# Minibinder design against RecX

A tryptophan set among arginines and lysines marks this site on the regulatory protein RecX from Porphyromonas crevioricanis. The structures and binding outcomes below were all computed, and none was measured.

Target sequence: MATTLSLEEQQRILSKLKDEGFVDDQRYAECFCREKYRFNNWGPIKIAQALRAKQINSSIIAQVIAELERERTKQKANGENKLVKLLYKKLQSIPTSLPTEKRYVRLMRWALSKGFTYEETEQIVRRITKTNESVLDEYPE

Starting binder, 78 residues: SAEFLTEEEFEKTEEIKERIEEGYDAIDKLIARGNPEAEKYDAALEAMEAAFKAGKVDLDDLLAILRRFVRFLERLLQ

Folding the sequences together gives this model.
Amino acid sequence: MATTLSLEEQQRILSKLKDEGFVDDQRYAECFCREKYRFNNWGPIKIAQALRAKQINSSIIAQVIAELERERTKQKANGENKLVKLLYKKLQSIPTSLPTEKRYVRLMRWALSKGFTYEETEQIVRRITKTNESVLDEYPE
Amino acid sequence: SAEFLTEEEFEKTEEIKERIEEGYDAIDKLIARGNPEAEKYDAALEAMEAAFKAGKVDLDDLLAILRRFVRFLERLLQ
Repeated sequence: MATTLSLEEQQRILSKLKDEGFVDDQRYAECFCREKYRFNNWGPIKIAQALRAKQINSSIIAQVIAELERERTKQKANGENKLVKLLYKKLQSIPTSLPTEKRYVRLMRWALSKGFTYEETEQIVRRITKTNESVLDEYPE
Repeated sequence: SAEFLTEEEFEKTEEIKERIEEGYDAIDKLIARGNPEAEKYDAALEAMEAAFKAGKVDLDDLLAILRRFVRFLERLLQ
């Protein structure tokens, strides 16, 4: 057997490797979030779920999502709401011959599947479909 | 639930959602063309979506059915 390390030395090496892995995870999560939001149009919920499925530390996920939400808030203050633009584009592909209730459901389902929140999506969808009442009381939580 | 999924489970559920979206997109095109069976296809896809949300079906089986259904719809559009 080659050189044998003390228990204290082994623990220091493991701690160093864990610290480097944490820093790598932070960088990875930041890049992942930016890419999925900007190029794949994923909302915060889907990005967080994907990072959790990749076993990224929950504190890293919370920090990355909080930063994304701050950027989204600044964009909205400048009149640039990505979800509004996406939903108008999606609406153009939905036949106007469909009942308003079904058009509402298609928009809601699509945006929620992208990982945007129910509250934000509903506010936009109600406005762009001119729906006076929410249909989402029928969706399971 | 979506509280904790393995990477494989997450990817599979995301593929199912994507196939459902492709299905509705194809059905909407068939509606725009005046296809007389479009309402039947819409109801079938709604039933598959409901089964997915209820969590009472094997996800591999559901994904296989969805892939075949989407392929069928796309061939109608050719």

The binder laid helix 1 across the site, from the target's Lys54 past Trp110 to Pro95, while helix 2 faced the target's Lys102 and Arg106. Each round mutated the current lead, initially this design, and was compared with it.

## Round 1

Change: Glu7 to Asp, Ile31 to Val and Glu46 to Met. Predicted effect on the binder's hold: much looser. No reliable pose emerged. Glu7 and Glu46 had formed salt bridges with the target's Lys54 and Lys102, and Ile31 had rested on its Pro95 and Leu98. Shortening two side chains and neutralizing another may have weakened both ends of the interface.

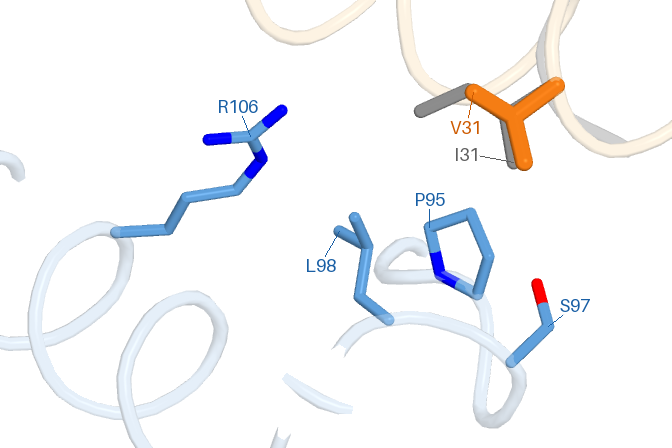
Ile31 to Val overlaid on the earlier pose near Pro95 and Leu98, with the old side chain gray, the new orange and target residues blue. Here and below, any dashes link polar atoms that lie close in one sampled model; the text follows the consensus of the predictions, so the two can differ.

## Round 2

When introduced into this binder, Lys17 to Thr had essentially no effect on predicted binding. Both side chains only grazed the target's Ser113. Binder Glu21 lost its salt bridge to Arg109, apparently at little net cost. The starting design remained the lead.

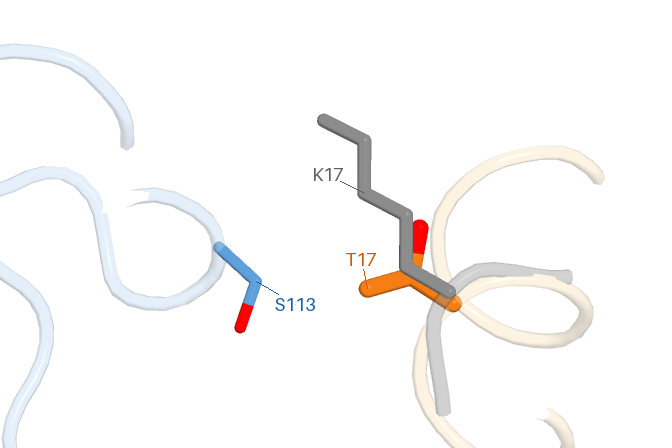
Lys17 to Thr beside target Ser113.

## Round 3

Modeling suggested that, with Glu14 to Arg and Lys53 to Pro, the binder lost much of its affinity. Its placement became uncertain. Glu14 had paired with the target's Lys46, which arginine would repel. Lys53 had no lasting target contact, but proline could have disrupted helix 2.

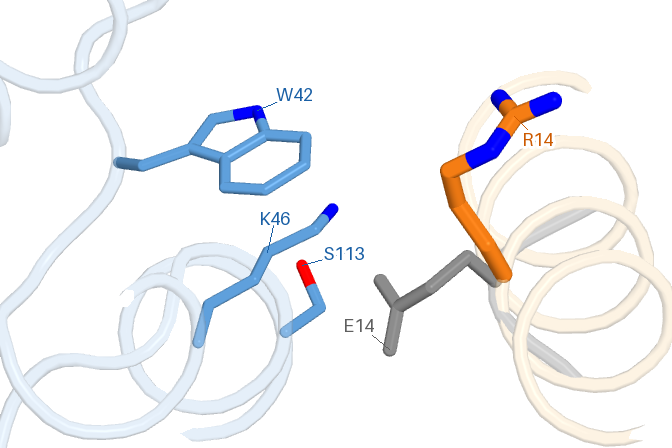
Glu14 to Arg near target Trp42, Lys46 and Ser113.

## Round 4

Glu3 to Asp, Glu14 to Asn and Leu62 to Ala were modeled together and appeared to enhance binding. Asn14 replaced the salt bridge to the target's Lys46 with a hydrogen bond, so a neutral polar partner seemed sufficient. Position 3 lost a faint contact with the target's Arg52, and position 62 stayed off the interface. All three were carried forward, their separate contributions unknown.

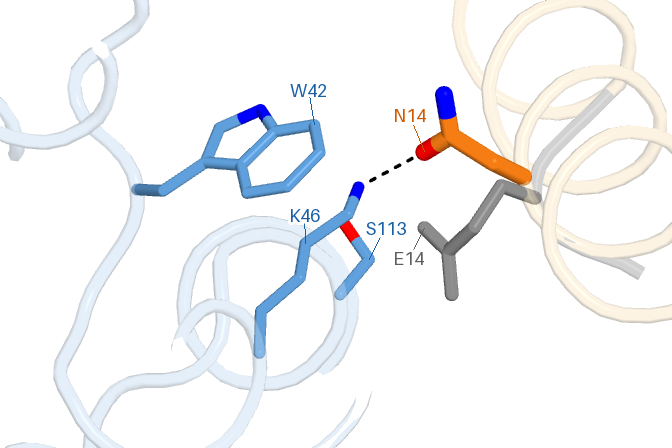
Glu14 to Asn near target Trp42, Lys46 and Ser113.

## Round 5

Change: Ser1 to Ala, Ala2 to Ser and Glu21 to Arg. Predicted hold: far looser. The model found no dependable pose. The terminal residues had contributed little contact, whereas Glu21 had paired with the target's Arg109 and lain against Trp110. Placing positive charge in this basic patch was the likeliest cause.

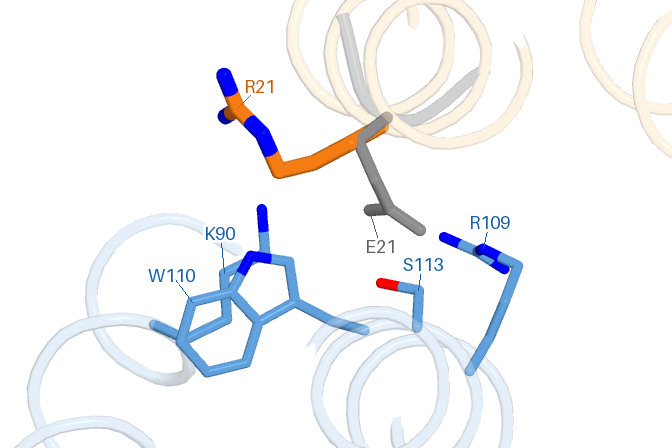
Glu21 to Arg overlaid on the earlier pose near target Lys90, Arg109 and Trp110.

## Round 6

Introducing Phe10 to Ile, Asp25 to Glu and Ile27 to Asp severely impaired predicted binding. The binder could not be placed with confidence. Phe10 had nestled among the target's Trp42, Lys46, Gln49, Ala50 and Ala53, a surface that isoleucine might cover poorly. Asp25 had paired with the target's Lys90 and Ile27 had brushed Arg106, so those mutations could also have mattered.

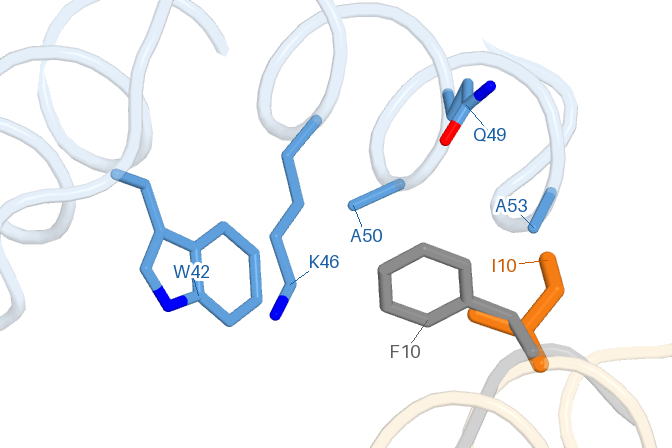
Phe10 to Ile overlaid on the earlier pose among target Trp42, Lys46, Gln49, Ala50 and Ala53.

## Round 7

Modeling suggested that, with Glu18 to Asp, Ala32 to Glu and Ile65 to Ala, the binder gained affinity. The longer Glu32 reached the target's Pro95, which alanine had not. Positions 18 and 65 remained without stable contacts, and binder Glu49 left Arg109. The added packing may have helped, though it was not tested alone. This variant became the current lead.

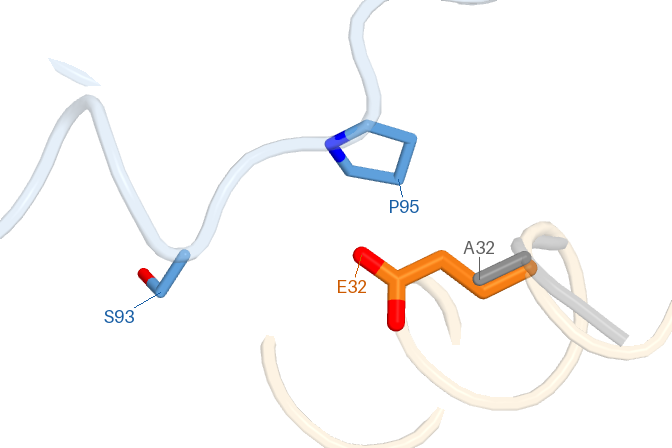
Ala32 to Glu near target Ser93 and Pro95.

## Round 8

The model next carried Lys17 to Thr and Glu21 to Asp, which appeared to strengthen binding. Asp21 stayed against the target's Trp110 and exchanged the Arg109 salt bridge for a hydrogen bond to Ser113. Binder Glu49 took over Arg109, although this left binder Lys53 near that like charge. Thr17 skimmed the target's Lys46 and Ser113. Its neutral result in round 2 pointed toward Asp21, albeit on a different background. Both mutations were kept.

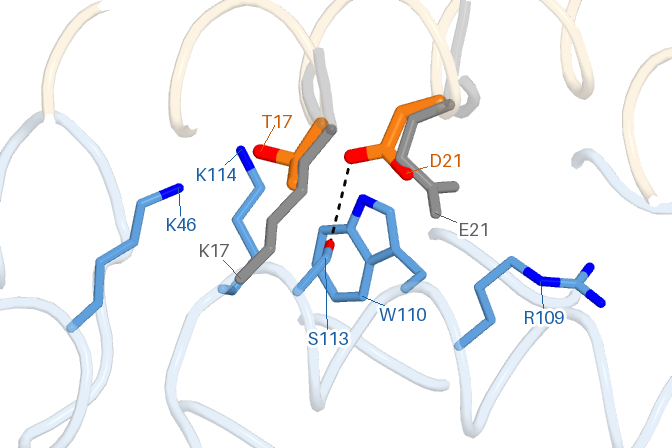
Glu21 to Asp and Lys17 to Thr near target Arg109, Trp110 and Ser113.

## Round 9

Change: Asp28 to Tyr. Predicted hold: looser. Aspartate had touched the target's Pro95 and formed a salt bridge with Arg106. Tyrosine spread over Ile94, Pro95 and Leu98 but offered Arg106 only a hydrogen bond. Although binder Glu46 now paired with that arginine, the extra packing apparently could not replace a compact acid at position 28.

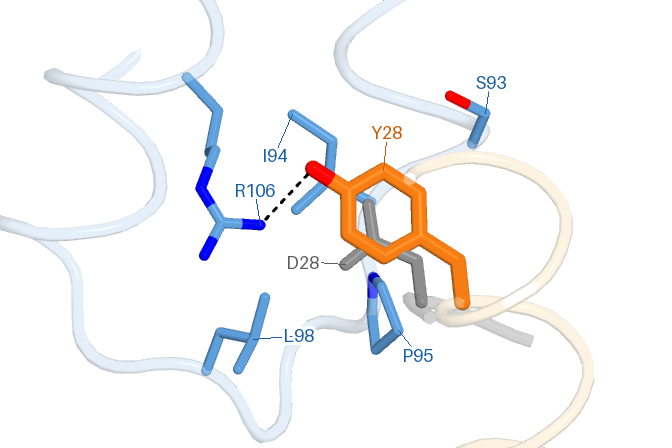
Asp28 to Tyr near target Ile94, Pro95, Leu98 and Arg106.

## Round 10

When introduced into this binder, Arg33 to Lys improved predicted binding. Neither residue made a persistent target contact, so the contacts did not explain the gain. The mutation joined the current lead.

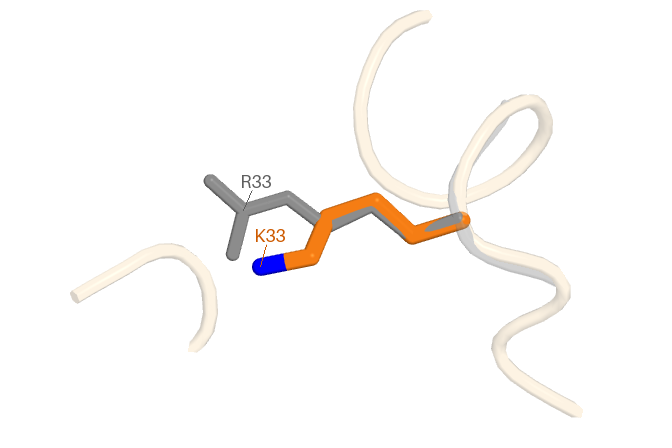
Arg33 to Lys, with no target residue close enough to draw.

## Round 11

Modeling suggested that, with Glu7 to Met and Asp28 to Glu, the binder lost affinity. Met7 lay against the target's Ala53 and Lys54 but gave up the Lys54 salt bridge. Glu28 kept its bridge to the target's Arg106 and reached Leu98, while binder Ile31 slipped off Pro95. Binder Asp21 also switched from Ser113 to Lys90. Either lost charge at position 7 or extra length at 28 could have been responsible.

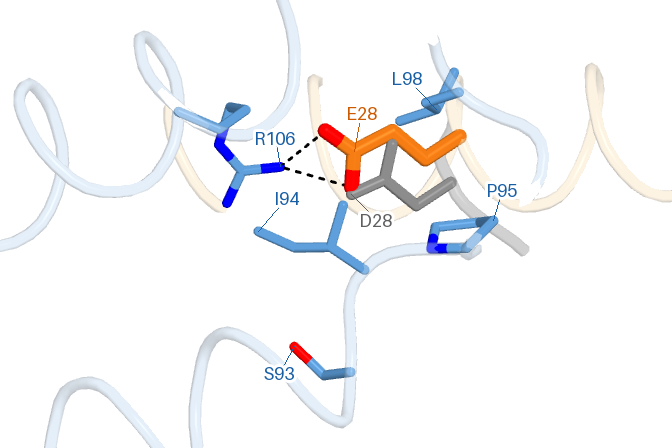
Asp28 to Glu near target Pro95, Leu98 and Arg106.

## Round 12

Phe4 to Leu, Asp21 to Lys and Asp25 to Asn were modeled together and appeared to impair binding greatly. No credible pose remained. Phe4 had leaned on the target's Arg52, Asp21 on Trp110 and Ser113, and Asp25 had paired with Lys90. Reversing one negative charge and removing another probably suited this basic surface poorly, echoing round 5.

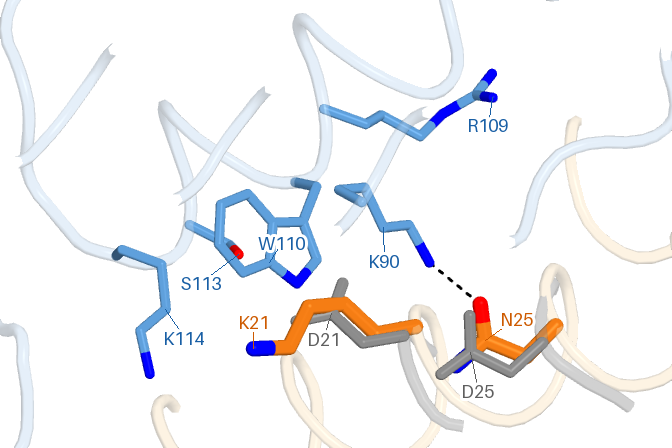
Asp21 to Lys and Asp25 to Asn near target Lys90, Arg109 and Trp110.

## Round 13

Change: Leu5 to Phe. Predicted hold: neither clearly tighter nor looser. Like leucine, the ring only brushed the target's Ala53. Binder Asp21 again traded Ser113 for a salt bridge to Lys90, suggesting that this switch cost little. The current lead was retained.

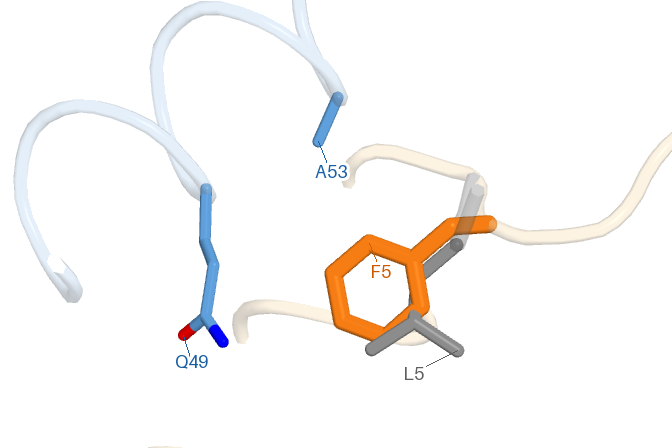
Leu5 to Phe near target Gln49 and Ala53.

## Round 14

Introducing Phe4 to Ile, Phe10 to Lys and Glu32 to Met sharply impaired predicted binding. Positions 4 and 10 lost their target contacts, binder Glu7 left Lys54, and Asn14 left Lys46. Met32 spread across the target's Ser93, Ile94 and Pro95, and binder Ile20 met Arg109, without compensating. Replacing the aromatic rings, especially with a lysine facing a basic helix, plausibly released this end of the binder.

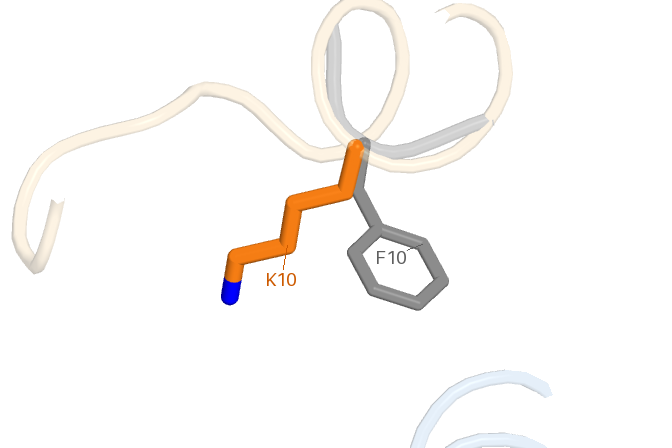
Phe10 to Lys with the old binder overlaid on the new pose and no target residue close enough to draw.

## Round 15

Modeling suggested that, with Ile31 to Ala, the binder lost affinity. Alanine no longer reached the target's Pro95 and Leu98, implying that this nonpolar patch needed a larger hydrophobic partner. Binder Glu46 also lost its bridge to Lys102, and Asp21 moved from Ser113 to Lys90.

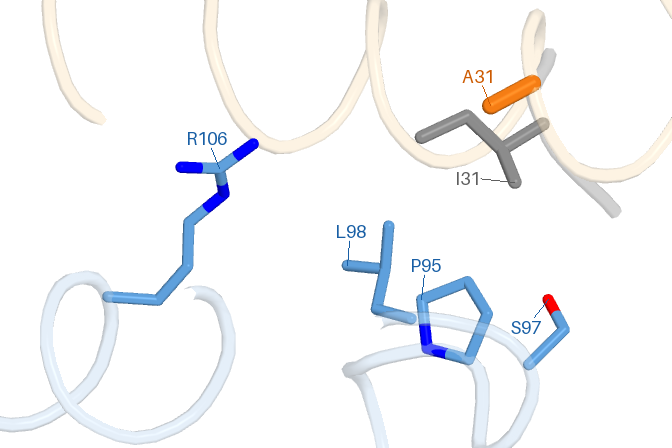
Ile31 to Ala near target Pro95 and Leu98.

## Round 16

The model here carried Glu7 to Gln, Asp21 to Glu and Asp28 to Met, which appeared to weaken binding greatly. Gln7 merely grazed the target's Ala50, Ala53 and Lys54. Glu21 hydrogen-bonded to the target's Trp110 instead of Ser113, and Met28 lay on Ile94, Pro95 and Arg106. Losing the salt bridges to both Lys54 and Arg106 was the most plausible explanation.

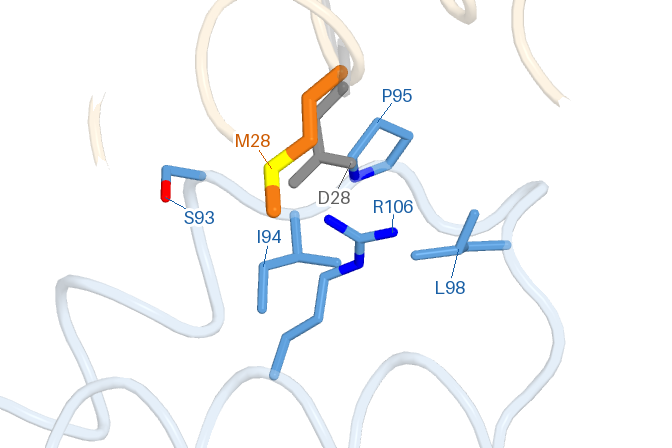
Asp28 to Met near target Ile94, Pro95 and Arg106.

## What the target wants

The best design came from round 10 and included the mutations from rounds 4, 7 and 8. Its predicted binding was far stronger than the starting design's, with a confidently modeled interface.

Final binder: SADFLTEEEFEKTNEITDRIDEGYDAIDKLIEKGNPEAEKYDAALEAMEAAFKAGKVDLDDALAALRRFVRFLERLLQ

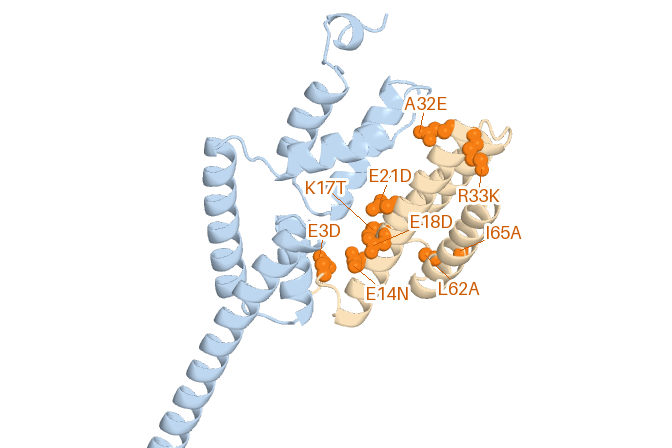
The final complex, with the target pale blue, the binder pale orange and side chains differing from the start as orange spheres.

The predictions favored acids facing the target's basic residues: binder Glu7 at Lys54, Asp25 at Lys90, Asp28 at Arg106, Asp42 at Lys102 and Arg106, and Glu46 at Lys102. Binder position 21 appeared best served by aspartate beside the target's Trp110 and Ser113, while neutral Asn14 sufficed at Lys46.

Nonpolar packing completed the interface: binder Phe10 between the target's Trp42 and Ala53, Phe4 on Arg52, Tyr24 on Arg106 and Arg109, and Ile31 on Pro95 and Leu98. Tyr24 and Asp42 were never varied, and most other preferences came from combined mutations.

Single mutations argued most directly against shrinking Ile31 to alanine or replacing Asp28 with tyrosine. The predictions also disfavored variants with positive charge at binder positions 10, 14 or 21, or without either phenylalanine, and those that traded a salt bridge at 7 or 28 for more packing.